Side-chain edits to a nanobody against a bacterial ABM domain protein

A histidine stands in a loop between a helix and a strand of the target, a bacterial ABM domain-containing protein, where the starting nanobody was modelled to sit. All structures and binding outcomes here were computed by a structure prediction model, and none was measured experimentally.

Target sequence: MSGVTLTGTLTCATTGEAALVRRLLPAHIAASRAEPGCLRFDVTPRACGRVWDVSEEFTCADAFDAHQRRTQASLWGSATAHITRAFTRSEGPAG

Starting nanobody: QVQLQESGGGLVQAGGSLRLSCAASGTTSRIYATGWYRQAPGKERELVASILSSGRTLYADSVKGRFTISRDNAKNTVYLQMNSLKPEDTAVYYCAVGKYPPGNSYSLKRYWGQGTQVTVSS

Folding the sequences together gives this model.
């Protein structure tokens, strides 16, 4: 069974977008960490205040897919839908 | 690649209405979200309204009840109907789309139009 790791950046184009991310991110992190199969979910701001480093790990592809569906349906997903995301997915032993 | 063409801007008196259009052409597959942003002189660009592929909409508090975003899938066009316009709505309005890259449903690239000027006089 292969775990799923997702890493990359979320990049805001404006301070308004950054403020929205800061406002909604705590609830999104808490909900993600509570999901079955979530091993790690870290979203950390860079010093510039407009970019967040994202590091997620899930036990399997099904857990990751469930996370993606919940996220797209959430307030976080709709409110941040336009924000640029550059992510890389990799698979490996669940850790 | 996707190209966005905004239209419908202009000069209008306070209380008036305008309808902005954002026509998408080129590679229009995998568009997840389309939004309207605006940038007033001396200010940063801010989101005004967005519509997701699901049909869900979101509005900035400053325009709720006055602006309506809608989509015509047959024309690959998203509209912003702006009613009860105020001088503070004066700005360049930009259309933006978020697209999934090929083979990557967890990333999102954003593409911008060139903008259309809206000027609301008192």
């Amino acid at each position: 069974m292969s775990g799923v790791t997702l890493t990359g950046t979320l990049t805001c184009a404006t301070t308004g977008e950054a403020a929205l991310v800061r406002r909604l991110l705590p609830a999104h992190i808490a909900a993600s960490r509570a999901e079955p199969g979530c091993l790690r979910f870290d979203v950390t701001p860079r010093a510039c205040g407009r970019v967040w480093d994202v590091s997620e790990e899930f036990t399997c592809a099904d857990a990751f897919d469930a996370h993606q569906r919940r996220t797209q349906a959430s307030l976080w997903g709709s409110a941040t839908a336009h924000i640029t995301r550059a992510f890389t997915r990799s698979e490996g032993p669940a850790g | 690649q996707v190209q966005l063409q905004e239209s419908g801007g202009g000069l209008v008196q306070a209380g008036g209405s305008l309808r902005l259009s954002c026509a998408a052409s080129g590679t229009t597959s995998r568009i997840y979200a389309t939004g309207w942003y605006r940038q007033a002189p001396g200010k940063e660009r801010e989101l005004v309204a967005s519509i997701l592929s699901s049909g869900r909409t979101l509005y900035a508090d400053s325009v709720k009840g006055r602006f309506t975003i809608s989509r015509d899938n047959a024309k690959n066009t998203v509209y912003l109907q702006m009613n009860s316009l105020k001088p503070e709505d004066t700005a360049v309005y930009y259309c933006a789309v978020g697209k999934y890259p090929p083979g990557n449903s967890y990333s999102l690239k954003r593409y911008w139009g060139q903008g259309t000027q809206v000027t609301v006089s008192s």

Residues are numbered sequentially along each chain, not by an antibody scheme. Initially, the binder's CDR1 lay against target Ala81 and His82, CDR2 against Ala73, Ser78 and Ala79, and CDR3 along the strand from Arg85 to Arg89. Each variant was made from the working design, the best up to that point, and compared with it.

The first variant changed arginine 56 to lysine, glycine 98 to threonine, serine 107 to isoleucine and leucine 108 to arginine, and was predicted to perform better against the target than the starting design. Lys56 in CDR2 traded target Ala73 for Ser78. In CDR3, Thr98 added packing on target His82, and Arg108 hydrogen-bonded to the backbone of target Ala81 despite lying near the like-charged Arg85. Ile107 gave up serine's hydrogen bond to target Phe87. No edit could be credited alone, and all four were carried forward.

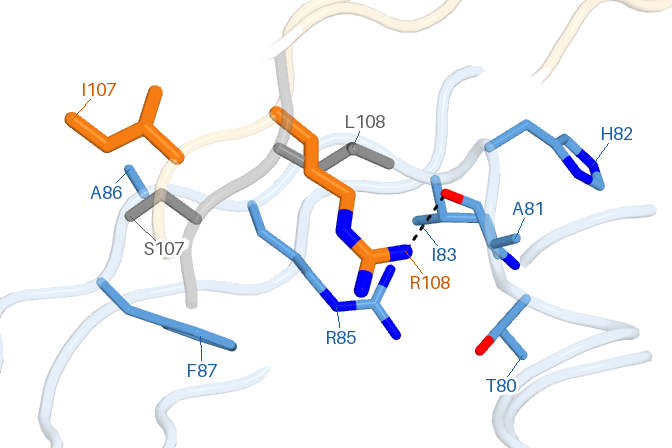
Leucine 108 to arginine and serine 107 to isoleucine near target Ala81, His82, Arg85 and Phe87, with old side chains gray, new ones orange and target residues blue. The close-ups each come from a single predicted structure, whose polar contacts are dashed; a bond that most other predictions lack is treated as absent in the text.

A variant changing lysine 56 to glycine, leucine 58 to isoleucine and isoleucine 107 to threonine was predicted to bind less avidly than the working design. Thr107 gained a hydrogen bond to the backbone of target Phe87, but binder Tyr106 lost its own. Ile58 still reached target Ser78, while Gly56, having no side chain, lost that contact.

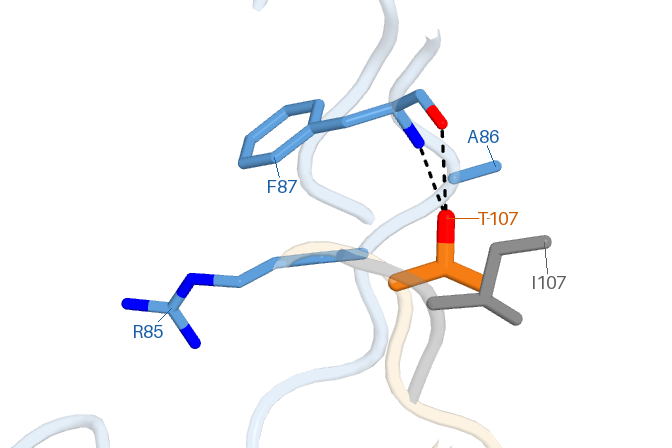
Isoleucine 107 to threonine beside target Arg85, Ala86 and Phe87.

According to the prediction, changing leucine 52 to aspartate, lysine 56 to asparagine, tyrosine 106 to isoleucine and isoleucine 107 to phenylalanine made binding far worse. The model could not place this variant reliably. Leu52 had rested on target Ser78, and Tyr106 on target Leu6, Phe64, Phe87 and Arg89, so removing the ring from that largely hydrophobic patch was one plausible cause.

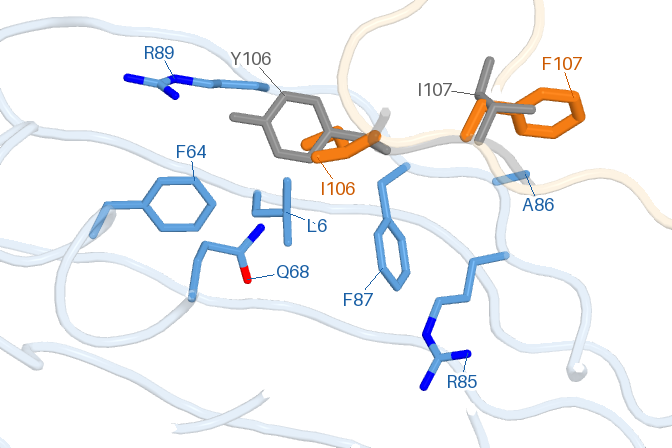
Tyrosine 106 to isoleucine and isoleucine 107 to phenylalanine near target Leu6, Phe64, Ala86, Phe87 and Arg89.

Against the target, a variant changing threonine 98 to alanine, isoleucine 107 to threonine and arginine 108 to leucine was predicted to perform far worse. Ala98 still touched target His82, and Thr107 bonded to the Phe87 backbone. Leu108 kept its backbone pairing with target Arg85 but lost the hydrogen bond to Ala81, which may have contributed.

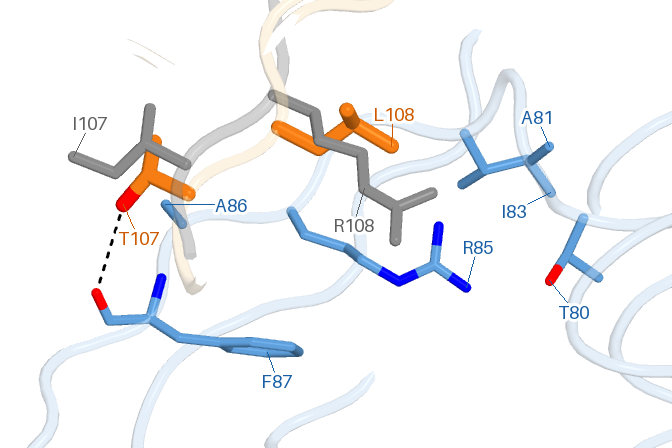
Arginine 108 to leucine and isoleucine 107 to threonine near target Ala81, Arg85 and Phe87.

The leucine 52 to phenylalanine variant was expected to bind far less avidly. The larger CDR2 side chain extended its packing from target Ser78 to Ala81, and binder Ser50 gained a hydrogen bond to target His82. These added contacts did not explain the decline.

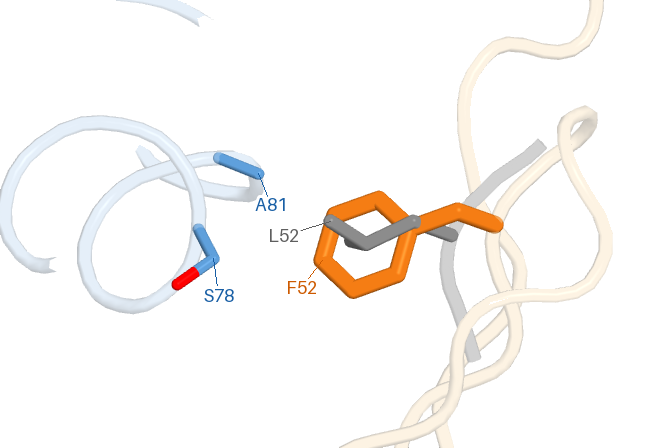
Leucine 52 to phenylalanine beside target Ser78 and Ala81.

According to the prediction, the serine 105 to proline variant bound better, and it became the working design. Neither residue made lasting contact with the target, and binder Tyr32 lost its packing on target Ala81. Proline restricts the backbone, so it may have steadied CDR3 next to Tyr106.

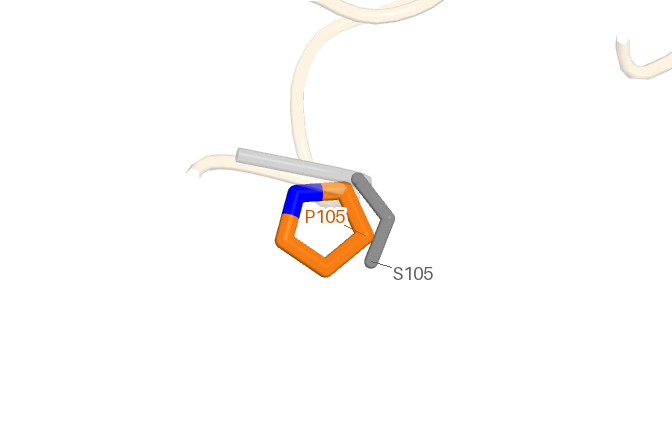
Serine 105 to proline, with no target residue near enough to be drawn.

A variant changing leucine 52 to tyrosine, lysine 56 to tyrosine, threonine 98 to serine and arginine 108 to phenylalanine was predicted to perform far worse against the target. No dependable binding arrangement emerged. The edits enlarged two residues facing target Ser78, trimmed the threonine on His82 and removed the arginine that bonded to Ala81, and their effects could not be separated.

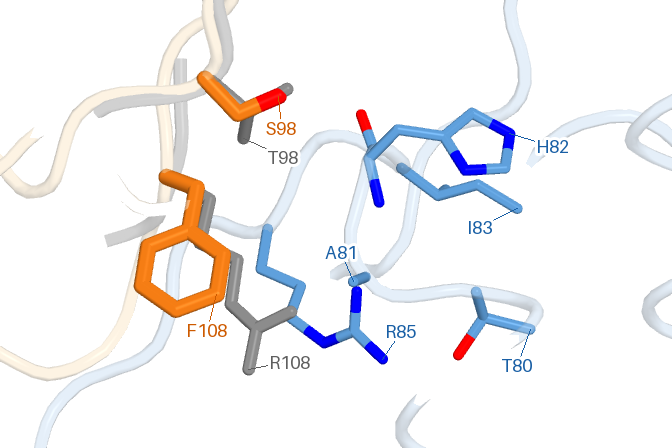
Arginine 108 to phenylalanine and threonine 98 to serine, laid onto the earlier design's pose near target Ala81, His82 and Arg85.

With leucine 52 changed to tryptophan, leucine 58 to histidine and isoleucine 107 to valine, the nanobody was expected to bind far less avidly. Trp52 added target Gln72 and Gly77 to leucine's contacts with Ser78 and Ala81. His58 stayed on target Ala79, and Val107 only grazed the strand, as isoleucine had. The contacts offered no clear explanation, but broader coverage did not bring better predicted binding.

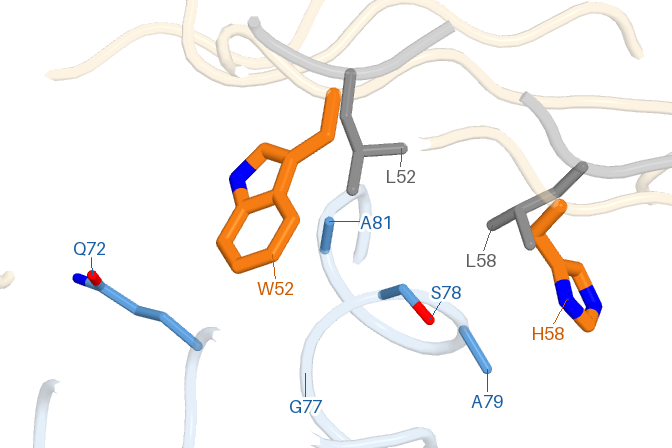
Leucine 52 to tryptophan and leucine 58 to histidine near target Gln72, Gly77, Ser78, Ala79 and Ala81.

According to the prediction, the threonine 28 to isoleucine variant bound about as well as the working design. This CDR1 position stayed clear of the target with either side chain, consistent with the neutral result. Threonine was retained.

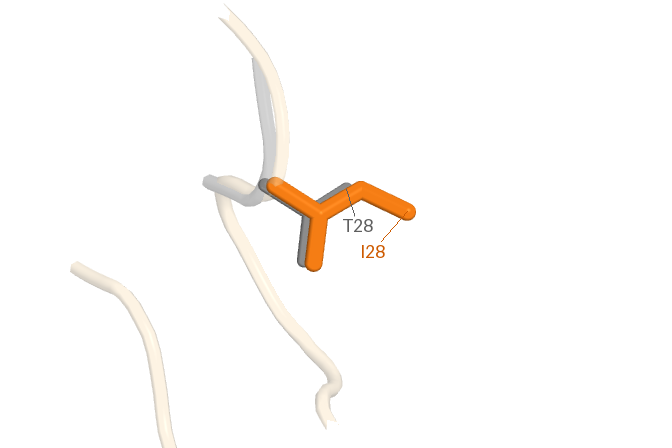
Threonine 28 to isoleucine, with no target residue within drawing range.

Against the target, the leucine 58 to isoleucine variant was predicted to perform on par with the working design. Packing at this CDR2 position moved from target Ala79 to the adjacent Ser78, suggesting that either similarly sized aliphatic residue suited the helix surface. Leucine remained.

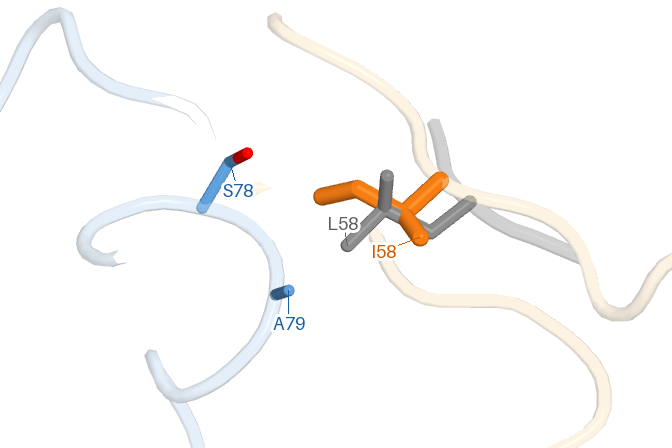
Leucine 58 to isoleucine beside target Ser78 and Ala79.

A variant changing leucine 58 to threonine, asparagine 104 to isoleucine and arginine 110 to glutamine was expected to bind far less avidly. Thr58 lost touch with target Ala79, and Ile104 lost a marginal contact with Phe87. Neutral Gln110 kept a hydrogen bond to the backbone of target His82, but gave up arginine's packing there and its salt bridge with target Glu17. Binder Tyr106 also lost its hydrogen bonds to target Phe87 and Arg89, so several losses may have combined.

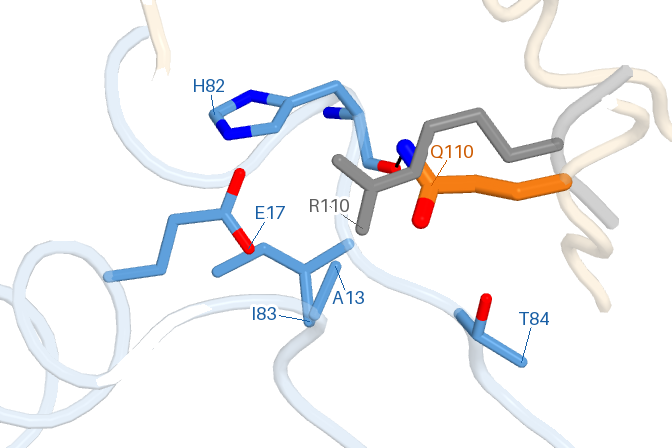
Arginine 110 to glutamine near target Glu17, His82 and Thr84.

According to the prediction, changing leucine 58 to phenylalanine, threonine 98 to asparagine and isoleucine 107 to alanine gave far worse binding. Phe58 added target Ser78 to its contact with Ala79, Asn98 reproduced threonine's contacts with His82, and Ala107 only brushed the strand. These differences explained little, although binder Tyr106 lost its backbone pairing with target Phe87.

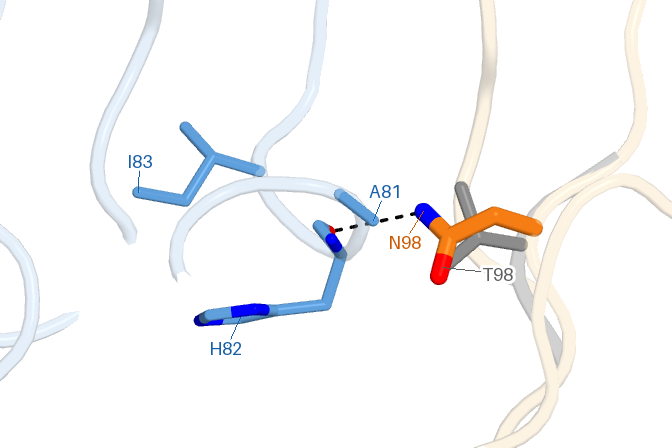
Threonine 98 to asparagine beside target Ala81, His82 and Ile83.

The arginine 108 to leucine variant was predicted to perform worse against the target. Leucine kept the packing and backbone pairing with target Arg85 but lost the hydrogen bond to Ala81, and binder Arg110 stopped packing on target His82. This isolated edit suggested that arginine's long, hydrogen-donating side chain was worth more than any repulsion from Arg85 cost.

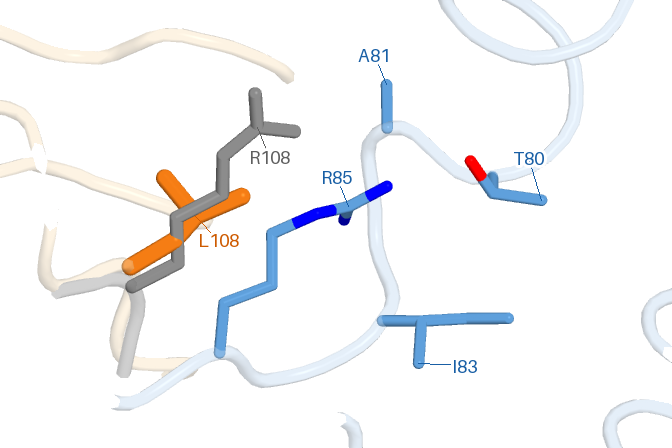
Arginine 108 to leucine near target Thr80, Ala81, Ile83 and Arg85.

A variant changing alanine 33 to serine, leucine 52 to arginine, leucine 58 to isoleucine and arginine 110 to isoleucine was expected to bind far less avidly. Its position on the target was uncertain. Ile58 had been tolerated alone, and Ala33 had scarcely reached target Ala81. Suspicion therefore fell on the new charge facing target Ser78 and Ala81, and on the removal of the partner for target Glu17.

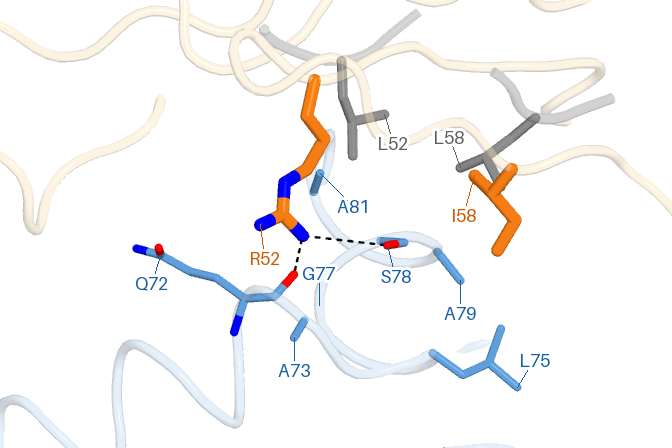
Leucine 52 to arginine and leucine 58 to isoleucine near target Gln72, Ser78, Ala79 and Ala81.

According to the prediction, a variant changing leucine 52 to phenylalanine, tyrosine 100 to leucine and proline 101 to glycine bound better, and all three edits entered the working design. Phe52 covered target Ser78 and Ala81, as leucine had. Binder Ser50 and Thr98 gained hydrogen bonds to the side chain of target His82, while Lys56 left Ser78. Positions 100 and 101 made no persistent target contact before or after. Because Phe52 had fared far worse alone, its effect apparently depended on CDR3, perhaps through a loop shape altered by Leu100, Gly101 or the earlier Pro105.

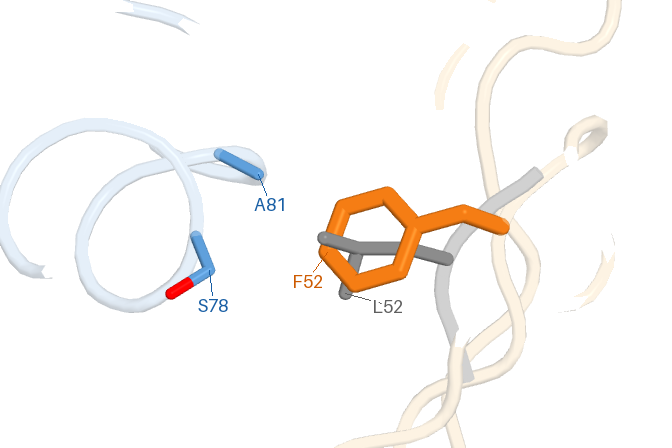
Leucine 52 to phenylalanine next to target Ser78 and Ala81.

Against the target, the tyrosine 106 to methionine variant was predicted to perform far worse. Methionine kept the backbone pairing with target Phe87, packed on Leu6, Phe64 and Phe87, and added Gln68. It lost both the packing and the hydrogen bond with target Arg89. A flexible hydrophobic chain seemed a poor substitute for a flat ring bearing a hydroxyl.

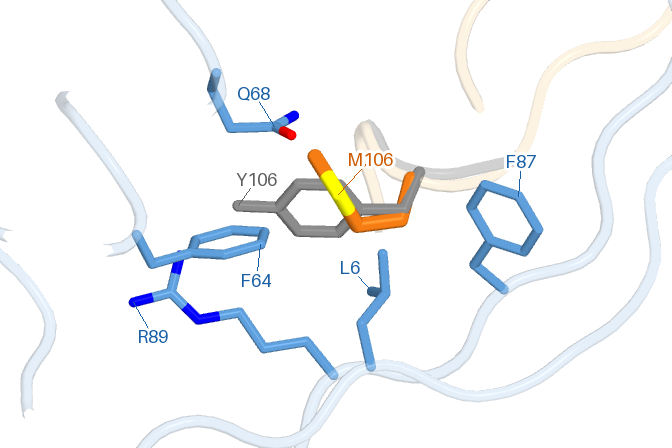
Tyrosine 106 to methionine among target Leu6, Phe64, Gln68, Phe87 and Arg89.

A variant changing tyrosine 32 to tryptophan, tyrosine 106 to valine, arginine 108 to glutamate and arginine 110 to leucine was expected to bind far less avidly. The model settled on no trustworthy complex. Tyr32 had been peripheral, but the other edits removed side chains engaging target Phe87, Ala81 and Glu17. Any attraction between Glu108 and target Arg85 evidently did not compensate.

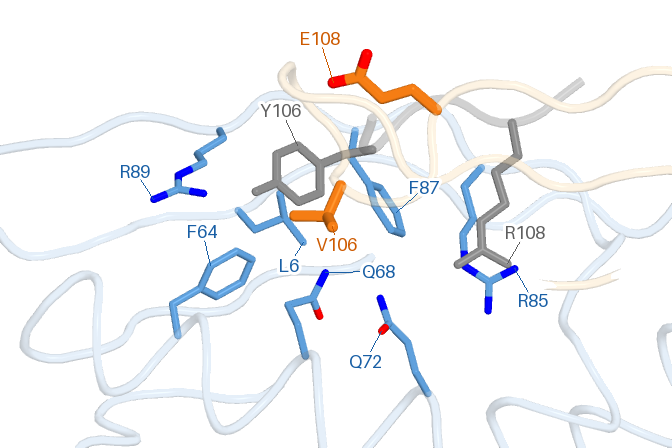
Tyrosine 106 to valine and arginine 108 to glutamate near target Leu6, Phe64, Arg85, Phe87 and Arg89.

According to the prediction, the isoleucine 107 to phenylalanine variant bound worse. Isoleucine had only skimmed target Arg85, Ala86 and Phe87, whereas the ring packed on Ala86. The new contact did not account for the result, though a β-branched residue may better suit a backbone pairing with a strand.

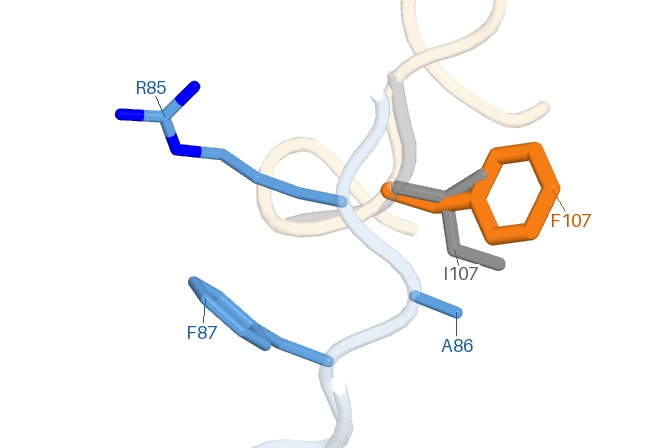
Isoleucine 107 to phenylalanine beside target Arg85, Ala86 and Phe87.

The best design overall carried Phe52, Lys56, Thr98, Leu100, Gly101, Pro105, Ile107 and Arg108. It was predicted to bind far better than the starting nanobody, with a confidently modelled interface.

Final sequence: QVQLQESGGGLVQAGGSLRLSCAASGTTSRIYATGWYRQAPGKERELVASIFSSGKTLYADSVKGRFTISRDNAKNTVYLQMNSLKPEDTAVYYCAVTKLGPGNPYIRKRYWGQGTQVTVSS

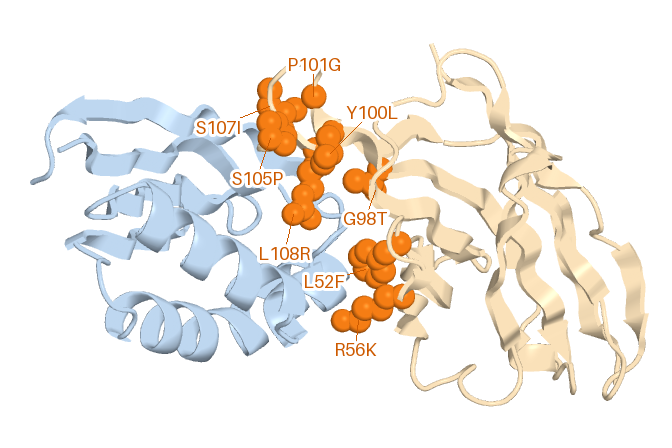
The whole final complex, with the target pale blue, the binder pale orange and side chains that differ from the start as orange spheres.

The predictions favored a binder that paired its CDR3 backbone with target Arg85 and Phe87 and surrounded target His82, here with Leu47, Ser50, Thr98 and Arg110. They favored tyrosine at binder position 106, covering target Leu6, Phe64 and Phe87 while hydrogen-bonding to Arg89, and arginine at 108, reaching the backbone of target Ala81. Arginine at 110 supplied the positive charge for target Glu17, though it was never edited alone. Framework Glu44, never edited, hydrogen-bonded to target Thr15 and Gly16. Facing the target helix, the predictions accepted leucine or isoleucine at binder position 58, and leucine at 52, with phenylalanine favored there only alongside a modified CDR3. Proline at 105 helped without touching the target. The predictions disfavored methionine at 106, phenylalanine at 107 and leucine at 108, as well as every combination that removed Arg110 or put a charged residue, tyrosine or tryptophan at 52.